# Fitting an antibody to the charged face of CopZ

How do you grip a surface made largely of charged and polar side chains? Water already serves these groups well, so a binder has to replace the hydrogen bonds it displaces while covering whatever nonpolar surface it can find. That is the problem posed by our target, the copper chaperone CopZ from Actinomycetota.

The target sequence is: MADERVFTVHGMSCTGCADRIEGVLQRLEGVTRVNADHRSGVVRVRFNEQQVSENDLVERIESAGYQVTRPTPR

We start from this antibody Fv: VH: QVQLVQSGSELKKPGASVKVSCKASGYTFTKYGMNWVRQAPGQGLEWMGWIKISTGTPTYAQGFTGRFVFSLDTSVSTAYLQISSLKAEDTAVYYCARESISLGSRGDLGLQLDVWGQGTTVTVSS VL: DIQMTQSPSTLSASVGDRVTITCRASQSISNALAWYQQKPGKAPKLLIYKASTLQSGVPSRFSGSGSGTEFTLTISSLQPDDFATYYCQQAFSNPFTFGQGTKLEIK

Structure prediction before any mutation:
């Protein structure tokens, strides 16, 4: 089952930063599509929740050096 | 031992196609990204893109979005580079190279290339 | 695209010398820099990643330093096996790009 999450990512000040975030997320098993927009800070991730969790996505973005505002629960 | 073995050199005429193979051994093929790197005669290294082996999804560098196709056959742990409509400027050595971290790794985010195939020379001449 | 510029393009040195090769990025790449060694007719070999981390099996006379835009590869005591071409690569973002190479020749 595929799912999508939208994150607000801080510190993404250039197109190279968006490309970095896309690249590191694409290396997670279960991630099928990533779009990062450096101007809005919005990162959209399509993934298979049986293979990768929202926490895994957040941890990968943070490990790349960026701060994430998670979607509000519920 | 971790190893990438590529197919032999190719001599082609302009307009032909070539398919370079890269057979992996000594590791779980589907857990690492495979990259392709070009080196024209007397020149440096040029990243062509990568393929996510677990999904078969390629990503191409801008100059390689047309005639270049990455593919794979997981049953024989082999990645492929196909170049169609060959031109003289396609003359180069083509390397496959594995990313150093496994897909899903939480730690190291460096996307460096730790294992390289021996290279396949493609010569395009009339 | 992030442009990587190496200096010098060619370096002549003797066995036992300390040599330093410099790599500059056109924008900050944090520590996402790798160094490769390539001998004629051979594939590149990874030496250093994350700017300063030595790849397994690489002799300790090789070292790397730097972050941001300026990086160096140092060979503390040059050995006959070290005469080769060296490339830096930014591993920060697509498209990954290489420096133009530094050829290290015997003096």
């Amino acid at each position: 089952m595929a799912d999508e999450r939208v994150f607000t990512v801080h510190g993404m000040s250039c197109t190279g930063c968006a490309d970095r975030i896309e690249g590191v997320l694409q290396r997670l098993e279960g991630v099928t599509r990533v779009n990062a927009d450096h101007r809005s800070g919005v990162v959209r991730v399509r993934f298979n929740e049986q293979q990768v969790s929202e926490n895994d996505l957040v941890e990968r973005i943070e490990s790349a050096g960026y701060q994430v505002t998670r979607p509000t629960p519920r | 031992q971790v190893q990438l073995v590529q197919s032999g050199s190719e001599l082609k005429k302009p307009g032909a196609s070539v398919k370079v193979s890269c057979k992996a051994s000594g590791y779980t093929f589907t857990k690492y990204g495979m990259n392709w790197v070009r080196q024209a005669p007397g020149q440096g290294l040029e990243w062509m893109g990568w393929i996510k082996i677990s999904t078969g999804t390629p990503t191409y560098a801008q100059g390689f979005t047309g005639r270049f196709v990455f593919s794979l056959d997981t049953s024989v742990s082999t990645a492929y580079l196909q170049i169609s409509s060959l031109k003289a400027e396609d003359t180069a050595v083509y390397y496959c190279a594995r990313e150093s971290i496994s897909l899903g790794s939480r730690g190291d985010l460096g996307l460096q290339l730790d294992v390289w195939g021996q290279g396949t020379t493609v010569t395009v001449s009339s | 695209d992030i442009q990587m510029t190496q200096s010098p393009s060619t370096l002549s040195a003797s066995v036992g010398d300390r040599v330093t090769i410099t790599c500059r990025a056109s924008q900050s790449i944090s520590n996402a820099l790798a160094w490769y060694q390539q001998k004629p007719g051979k594939a590149p070999k990874l030496l250093i990643y994350k700017a300063s981390t030595l790849q397994s099996g690489v002799p300790s006379r090789f070292s790397g330093s730097g972050s941001g835009t300026e990086f160096t590869l140092t060979i503390s005591s040059l050995q006959p096996d070290d005469f080769a071409t060296y490339y830096c690569q930014q591993a920060f973002s697509n498209p990954f790009t290489f420096g133009q190479g530094t050829k290290l020749e015997i003096k």

Every structure and binding effect here comes from prediction, with nothing measured. Numbering runs sequentially along each chain. Antibody residues are labelled heavy or light, and unlabelled residues belong to CopZ.

The site spans two helices, one carrying D19, R20, V24 and R27, the other D56, R60 and S63, with a loop around E29. At the start, R27 forms a salt bridge with heavy E99 and touches heavy W50, L103 and L111. Heavy K52 hydrogen-bonds to the backbone of Q26, L28 and V31, heavy R106 pairs with D56, and CDR-L3 meets D19 and R20. We compare each variant with the working design, the best so far.

## Heavy L111F

Heavy L111F ranks better and becomes the working design. In CDR-H3, the leucine touches R27, while the phenylalanine reaches V24 as well. Light F96 also comes against R27. The larger ring probably covers a nonpolar patch formed by the valine and the arginine's hydrocarbon stem.

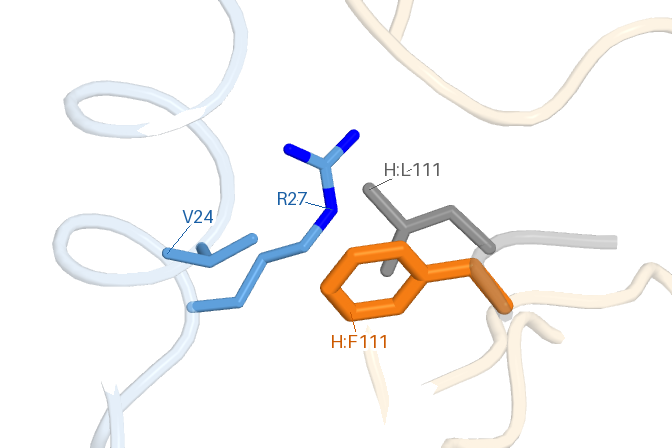
Heavy L111F beside V24 and R27, with the old side chain gray, the new one orange and target residues blue. Throughout, dashed lines are the polar contacts of just the one model drawn; a bond that most other predictions lack is treated as absent in the text.

## Heavy L103F + G104F

Heavy L103F + G104F leaves computed binding essentially unchanged, so we keep neither. In the working design, these CDR-H3 positions only graze R60 and S63. Both rings lie against E29, and heavy F103 also meets R27. However, the antibody repositions and loses backbone hydrogen bonds to S63, so gains and losses may cancel.

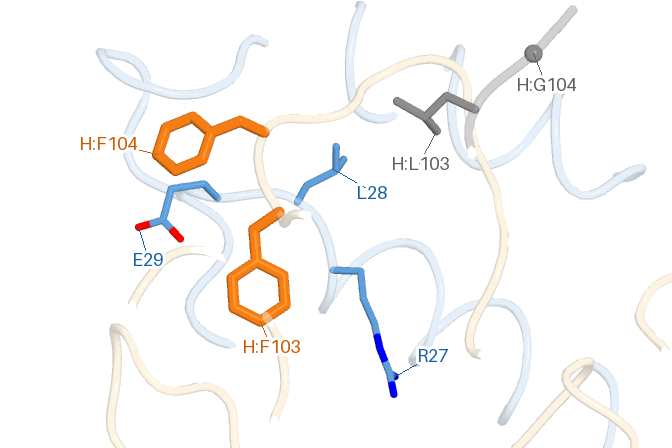
Heavy L103F + G104F near R27, L28 and E29, with the old binder overlaid on the new pose.

## Heavy K52R + R106S + F111Y

Heavy K52R + R106S + F111Y is strongly disfavored by the calculation. Heavy R52 preserves the lysine's backbone bonds, heavy S106 adds one to E62, and heavy Y111 adds one to V24. Light F96 loses R27. Burying a hydroxyl in the nonpolar patch could be costly, but the contacts hardly explain so large a drop.

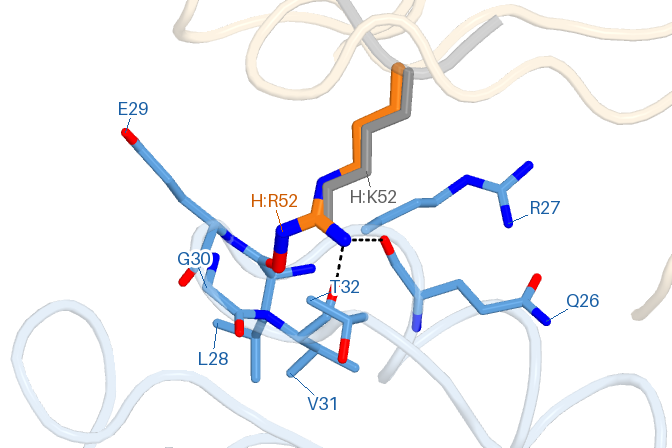
Heavy K52R beside the target stretch from Q26 to T32.

## Heavy S105D + light F92W + P95R

Heavy S105D + light F92W + P95R is expected to enhance affinity, and we carry all three forward. In CDR-L3, light W92 keeps the contacts with R20 and extends to G16. Light R95 forms a salt bridge with D19, where proline offered nothing, and light N94 settles against D19 and G23. Heavy position 105 stays unengaged. A broader ring and a complementary charge are plausible contributors, though neither is tested alone.

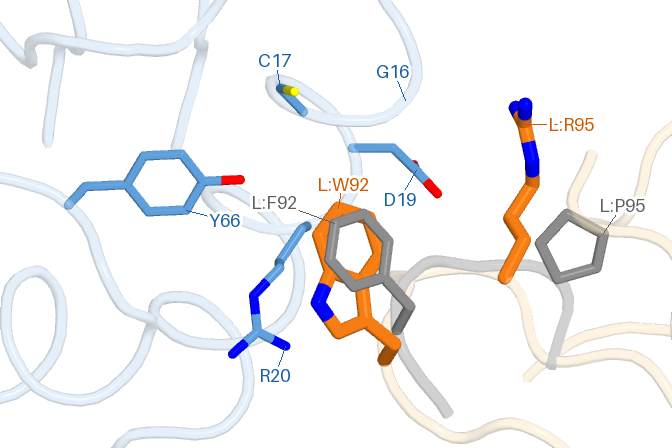
Light F92W + P95R with G16, C17, D19, R20 and Y66.

## Heavy Q112R

With heavy Q112R, the ranking stays about level and the working design stands. Neither side chain at this CDR-H3 position holds on to CopZ. The light R95 salt bridge and the bond from heavy S54 to E29 both disappear, suggesting that neither is indispensable.

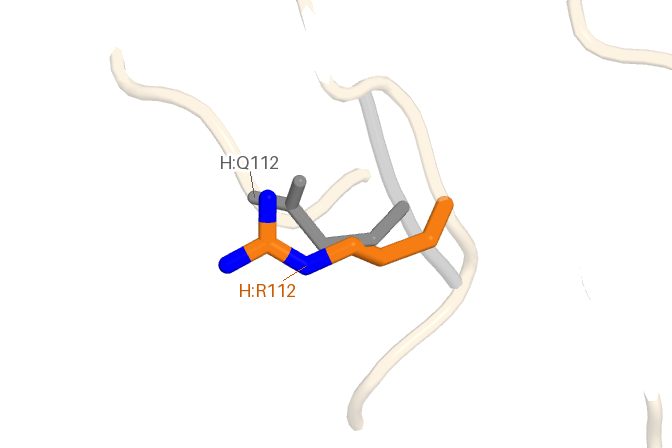
Heavy Q112R, with no target residue near enough to draw.

## Heavy W50D + K52Y

Heavy W50D + K52Y sends computed binding sharply down. In CDR-H2, the aspartate gains a salt bridge to R27 but gives up the tryptophan's cover of Q26 and R27. The tyrosine touches R27, without the lysine's bonds to the target backbone, and the antibody sits differently. An extra charge pair apparently cannot repay those losses.

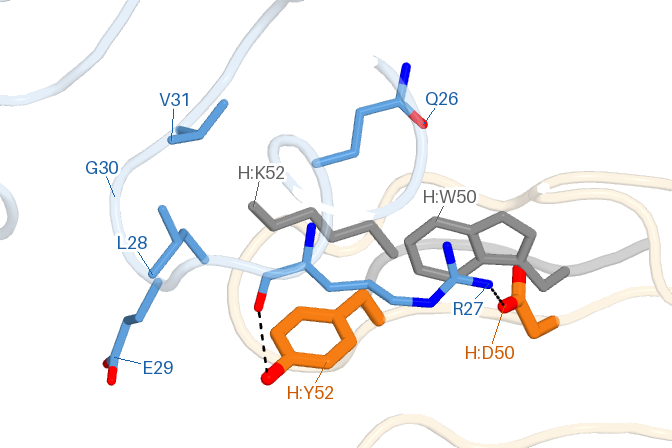
Heavy W50D + K52Y beside the target stretch from Q26 to V31.

## Heavy S54N + light S93N

Heavy S54N + light S93N ranks far worse. Heavy S54 hydrogen-bonds to E29 and light S93 to D19, whereas the asparagines merely rest against those acids. The light R95 salt bridge goes too. A short hydroxyl may fit where a longer amide cannot, although we cannot divide the blame between the mutations.

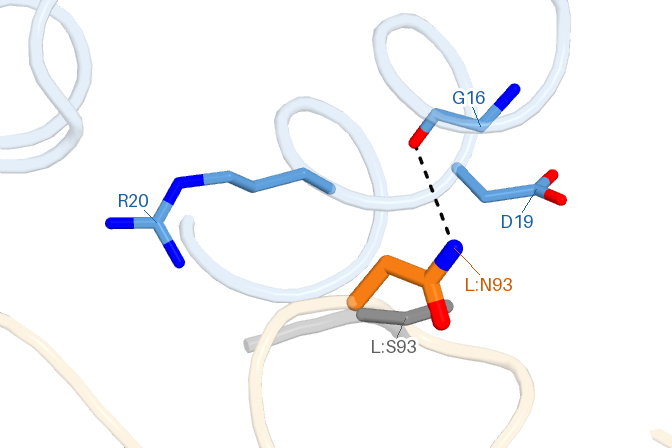
Light S93N near G16, D19 and R20.

## Light S93T + N94I + F96V

Light S93T + N94I + F96V is expected to reduce affinity greatly. Light N94 hydrogen-bonds to D19 through its backbone, and to R27 through both backbone and side chain. Isoleucine touches G23 and R27 without those bonds. The threonine loses the serine's bond to D19, and the valine falls short of R27. CDR-L3 seems to lose polar anchoring and aromatic cover together.

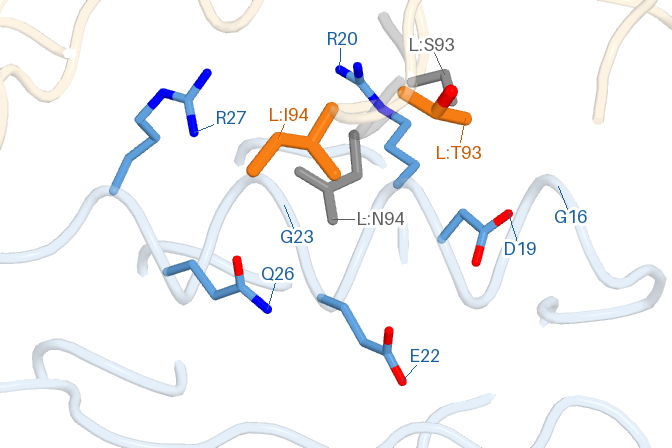
Light S93T + N94I with D19, R20, G23, Q26 and R27.

## Heavy G107Q + light N94V + F96W

The calculation heavily disfavors heavy G107Q + light N94V + F96W. Light W96 still meets R27, and heavy Q107 only skims the region around S63, much as glycine does. Light V94 retains just a backbone bond to R27. The complex rearranges, and light W92 loses its bond to R20. Removing the asparagine is again a plausible cause.

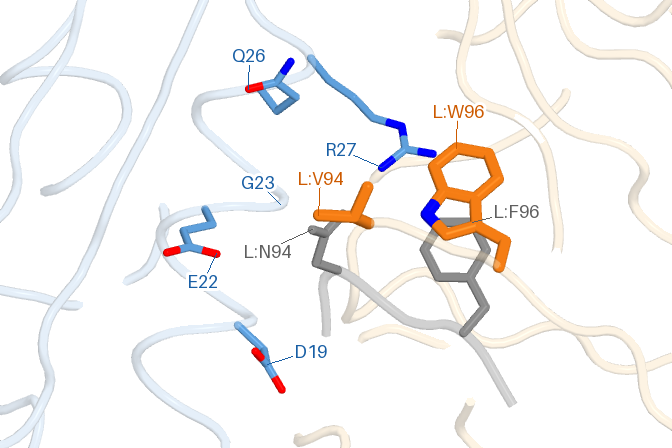
Light N94V + F96W with D19, E22, G23, Q26 and R27.

## Heavy T30E + S54Y + light W92Y

Heavy T30E + S54Y + light W92Y ranks worse. Heavy E30, in CDR-H1, loses a faint contact with E29, though neighboring heavy K31 gains a salt bridge there. Heavy Y54 trades the serine's bond to E29 for one to Q51. Light Y92 holds R20 but no longer reaches G16, so lost ring coverage may contribute.

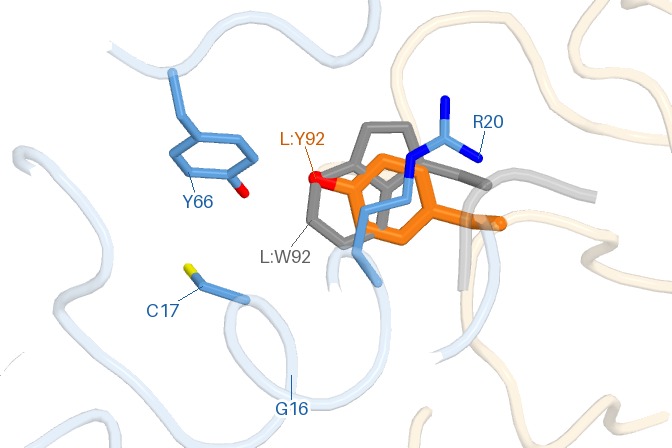
Light W92Y with G16, C17, R20 and Y66.

## Heavy T55G + G107T + light N94D

Computed binding drops steeply with heavy T55G + G107T + light N94D. Heavy G55 gives up slight contacts with V31 and T32, while heavy T107 finds E59. Light D94 touches Q26 and loses the asparagine's bonds to D19 and R27. Aspartate is similar in shape, but its charge may be unwelcome near D19.

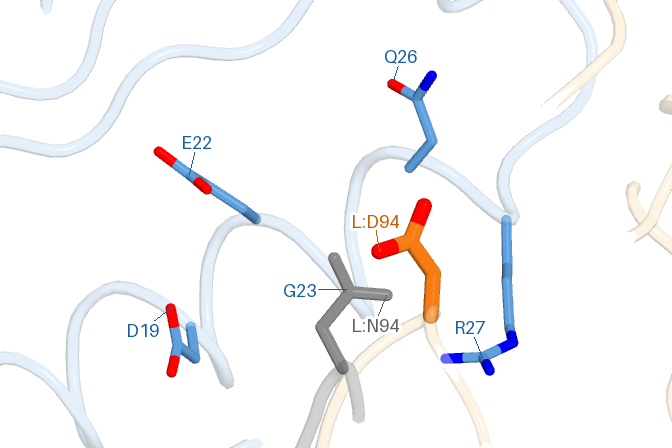
Light N94D with D19, E22, G23, Q26 and R27.

## Heavy S100T + Q112R

Heavy S100T + Q112R is favored by the calculation, and both mutations join the working design. Neither position engages CopZ before or after. Nearby, however, heavy I101 now lies against L28 and E29, and heavy S102 bonds backbone to backbone with R27. Since heavy Q112R alone is neutral, the threonine, perhaps with the arginine's help, probably reshapes CDR-H3.

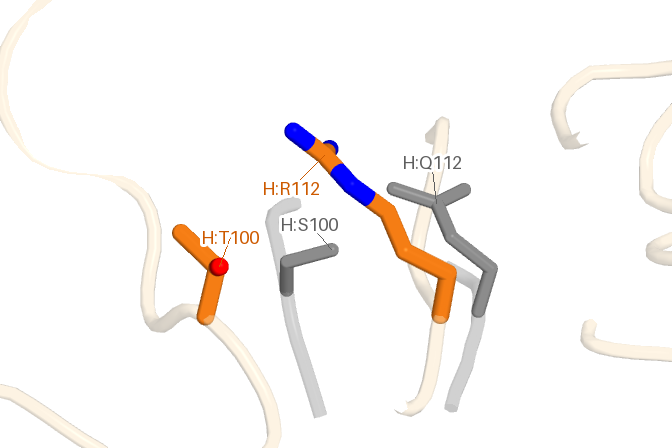
Heavy S100T + Q112R, with no target residue near enough to draw.

## Heavy K52T + R106Q

Heavy K52T + R106Q lowers computed binding. Threonine looks too short to reach the backbone of Q26, L28 and V31. Glutamine loses the arginine's salt bridge with D56 and its bonds to Q51 and R60. Heavy I101 and S102 also leave L28. Long, positive side chains appear useful here, though the two changes are not separated.

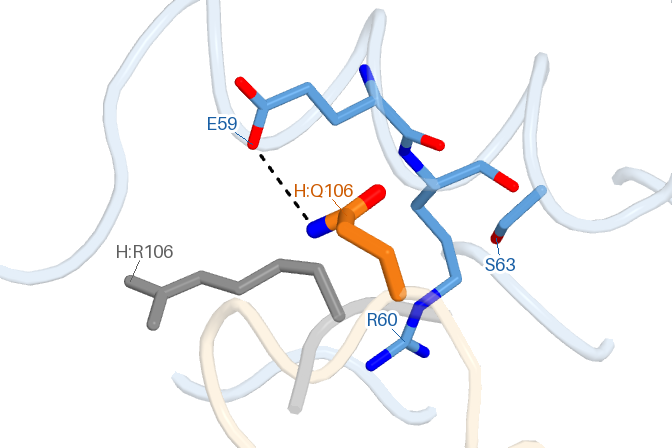
Heavy R106Q near E59, R60 and S63, with the old binder overlaid on the new pose.

## Heavy S102G + F111H

Heavy S102G + F111H is expected to reduce affinity substantially. Glycine keeps the backbone bond to R27 but loses the serine's contacts with L28, E29 and R60. Histidine stays against R27 and gains a bond to R60, yet abandons V24. A looser loop and a more polar ring could both be responsible.

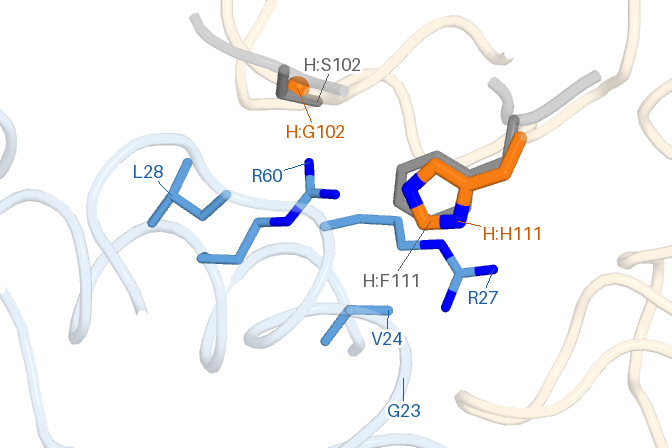
Heavy S102G + F111H with G23, V24, R27, L28 and R60.

## Heavy I101V + D105P + light S93R

Heavy I101V + D105P + light S93R ranks much worse. Valine loses the isoleucine's hold on R27, L28 and E29, and proline drops a marginal contact with R60. The binding geometry changes, and heavy S102 lets go of R27 and L28. Light R93 replaces the serine's bond to D19 with a salt bridge, which seemingly cannot offset the disturbed CDR-H3.

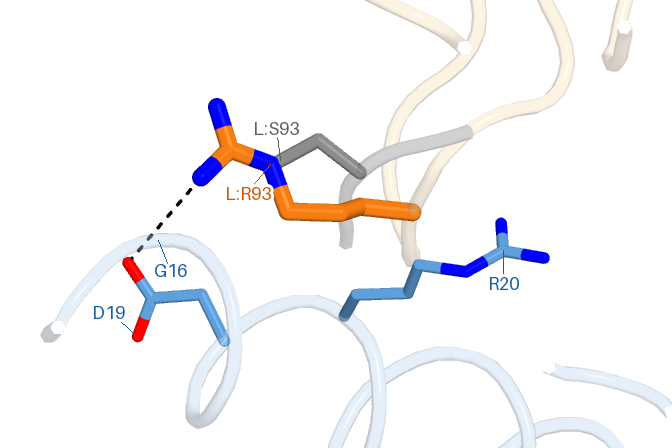
Light S93R near G16, D19 and R20.

## What this target wants

The best design carries heavy S100T + S105D + L111F + Q112R and light F92W + P95R. It ranks far better than the start, with a confidently predicted interface.

Its sequence is: VH: QVQLVQSGSELKKPGASVKVSCKASGYTFTKYGMNWVRQAPGQGLEWMGWIKISTGTPTYAQGFTGRFVFSLDTSVSTAYLQISSLKAEDTAVYYCARETISLGDRGDLGFRLDVWGQGTTVTVSS VL: DIQMTQSPSTLSASVGDRVTITCRASQSISNALAWYQQKPGKAPKLLIYKASTLQSGVPSRFSGSGSGTEFTLTISSLQPDDFATYYCQQAWSNRFTFGQGTKLEIK

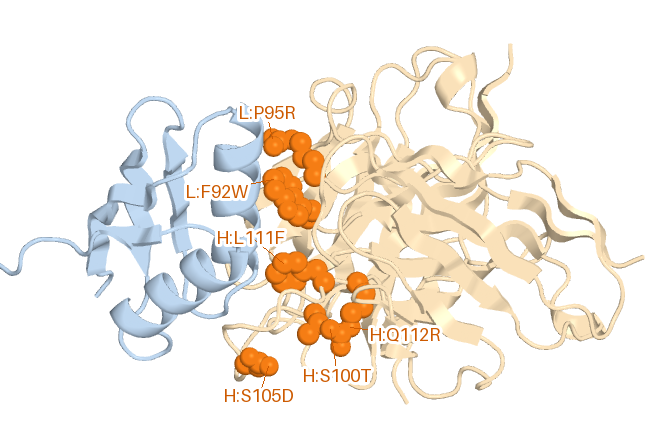
The final complex, with CopZ pale blue, the antibody pale orange and side chains that differ from the start as orange spheres.

The predictions favor surrounding R27 with aromatic rings at heavy W50, heavy F111 and light F96, alongside the charge of heavy E99 and the amide of light N94. Heavy F111 also covers V24, and this is the one gain isolated to a single mutation.

Around that center, the favored design uses lysine at heavy 52 for the exposed target backbone and arginine at heavy 106 for D56. Heavy I101 and S102 follow R27 through E29, apparently supported by heavy T100. Light W92 covers R20, while the small hydroxyl of light S93 and the positive charge of light R95 meet D19.

The calculations argue against polar rings at heavy 111, against replacing heavy K52, light S93 or light N94, and against trimming heavy I101 or S102, although all that evidence comes from combined mutations. On this charged face, they do not reward a new salt bridge when close packing and existing hydrogen bonds are lost along the way.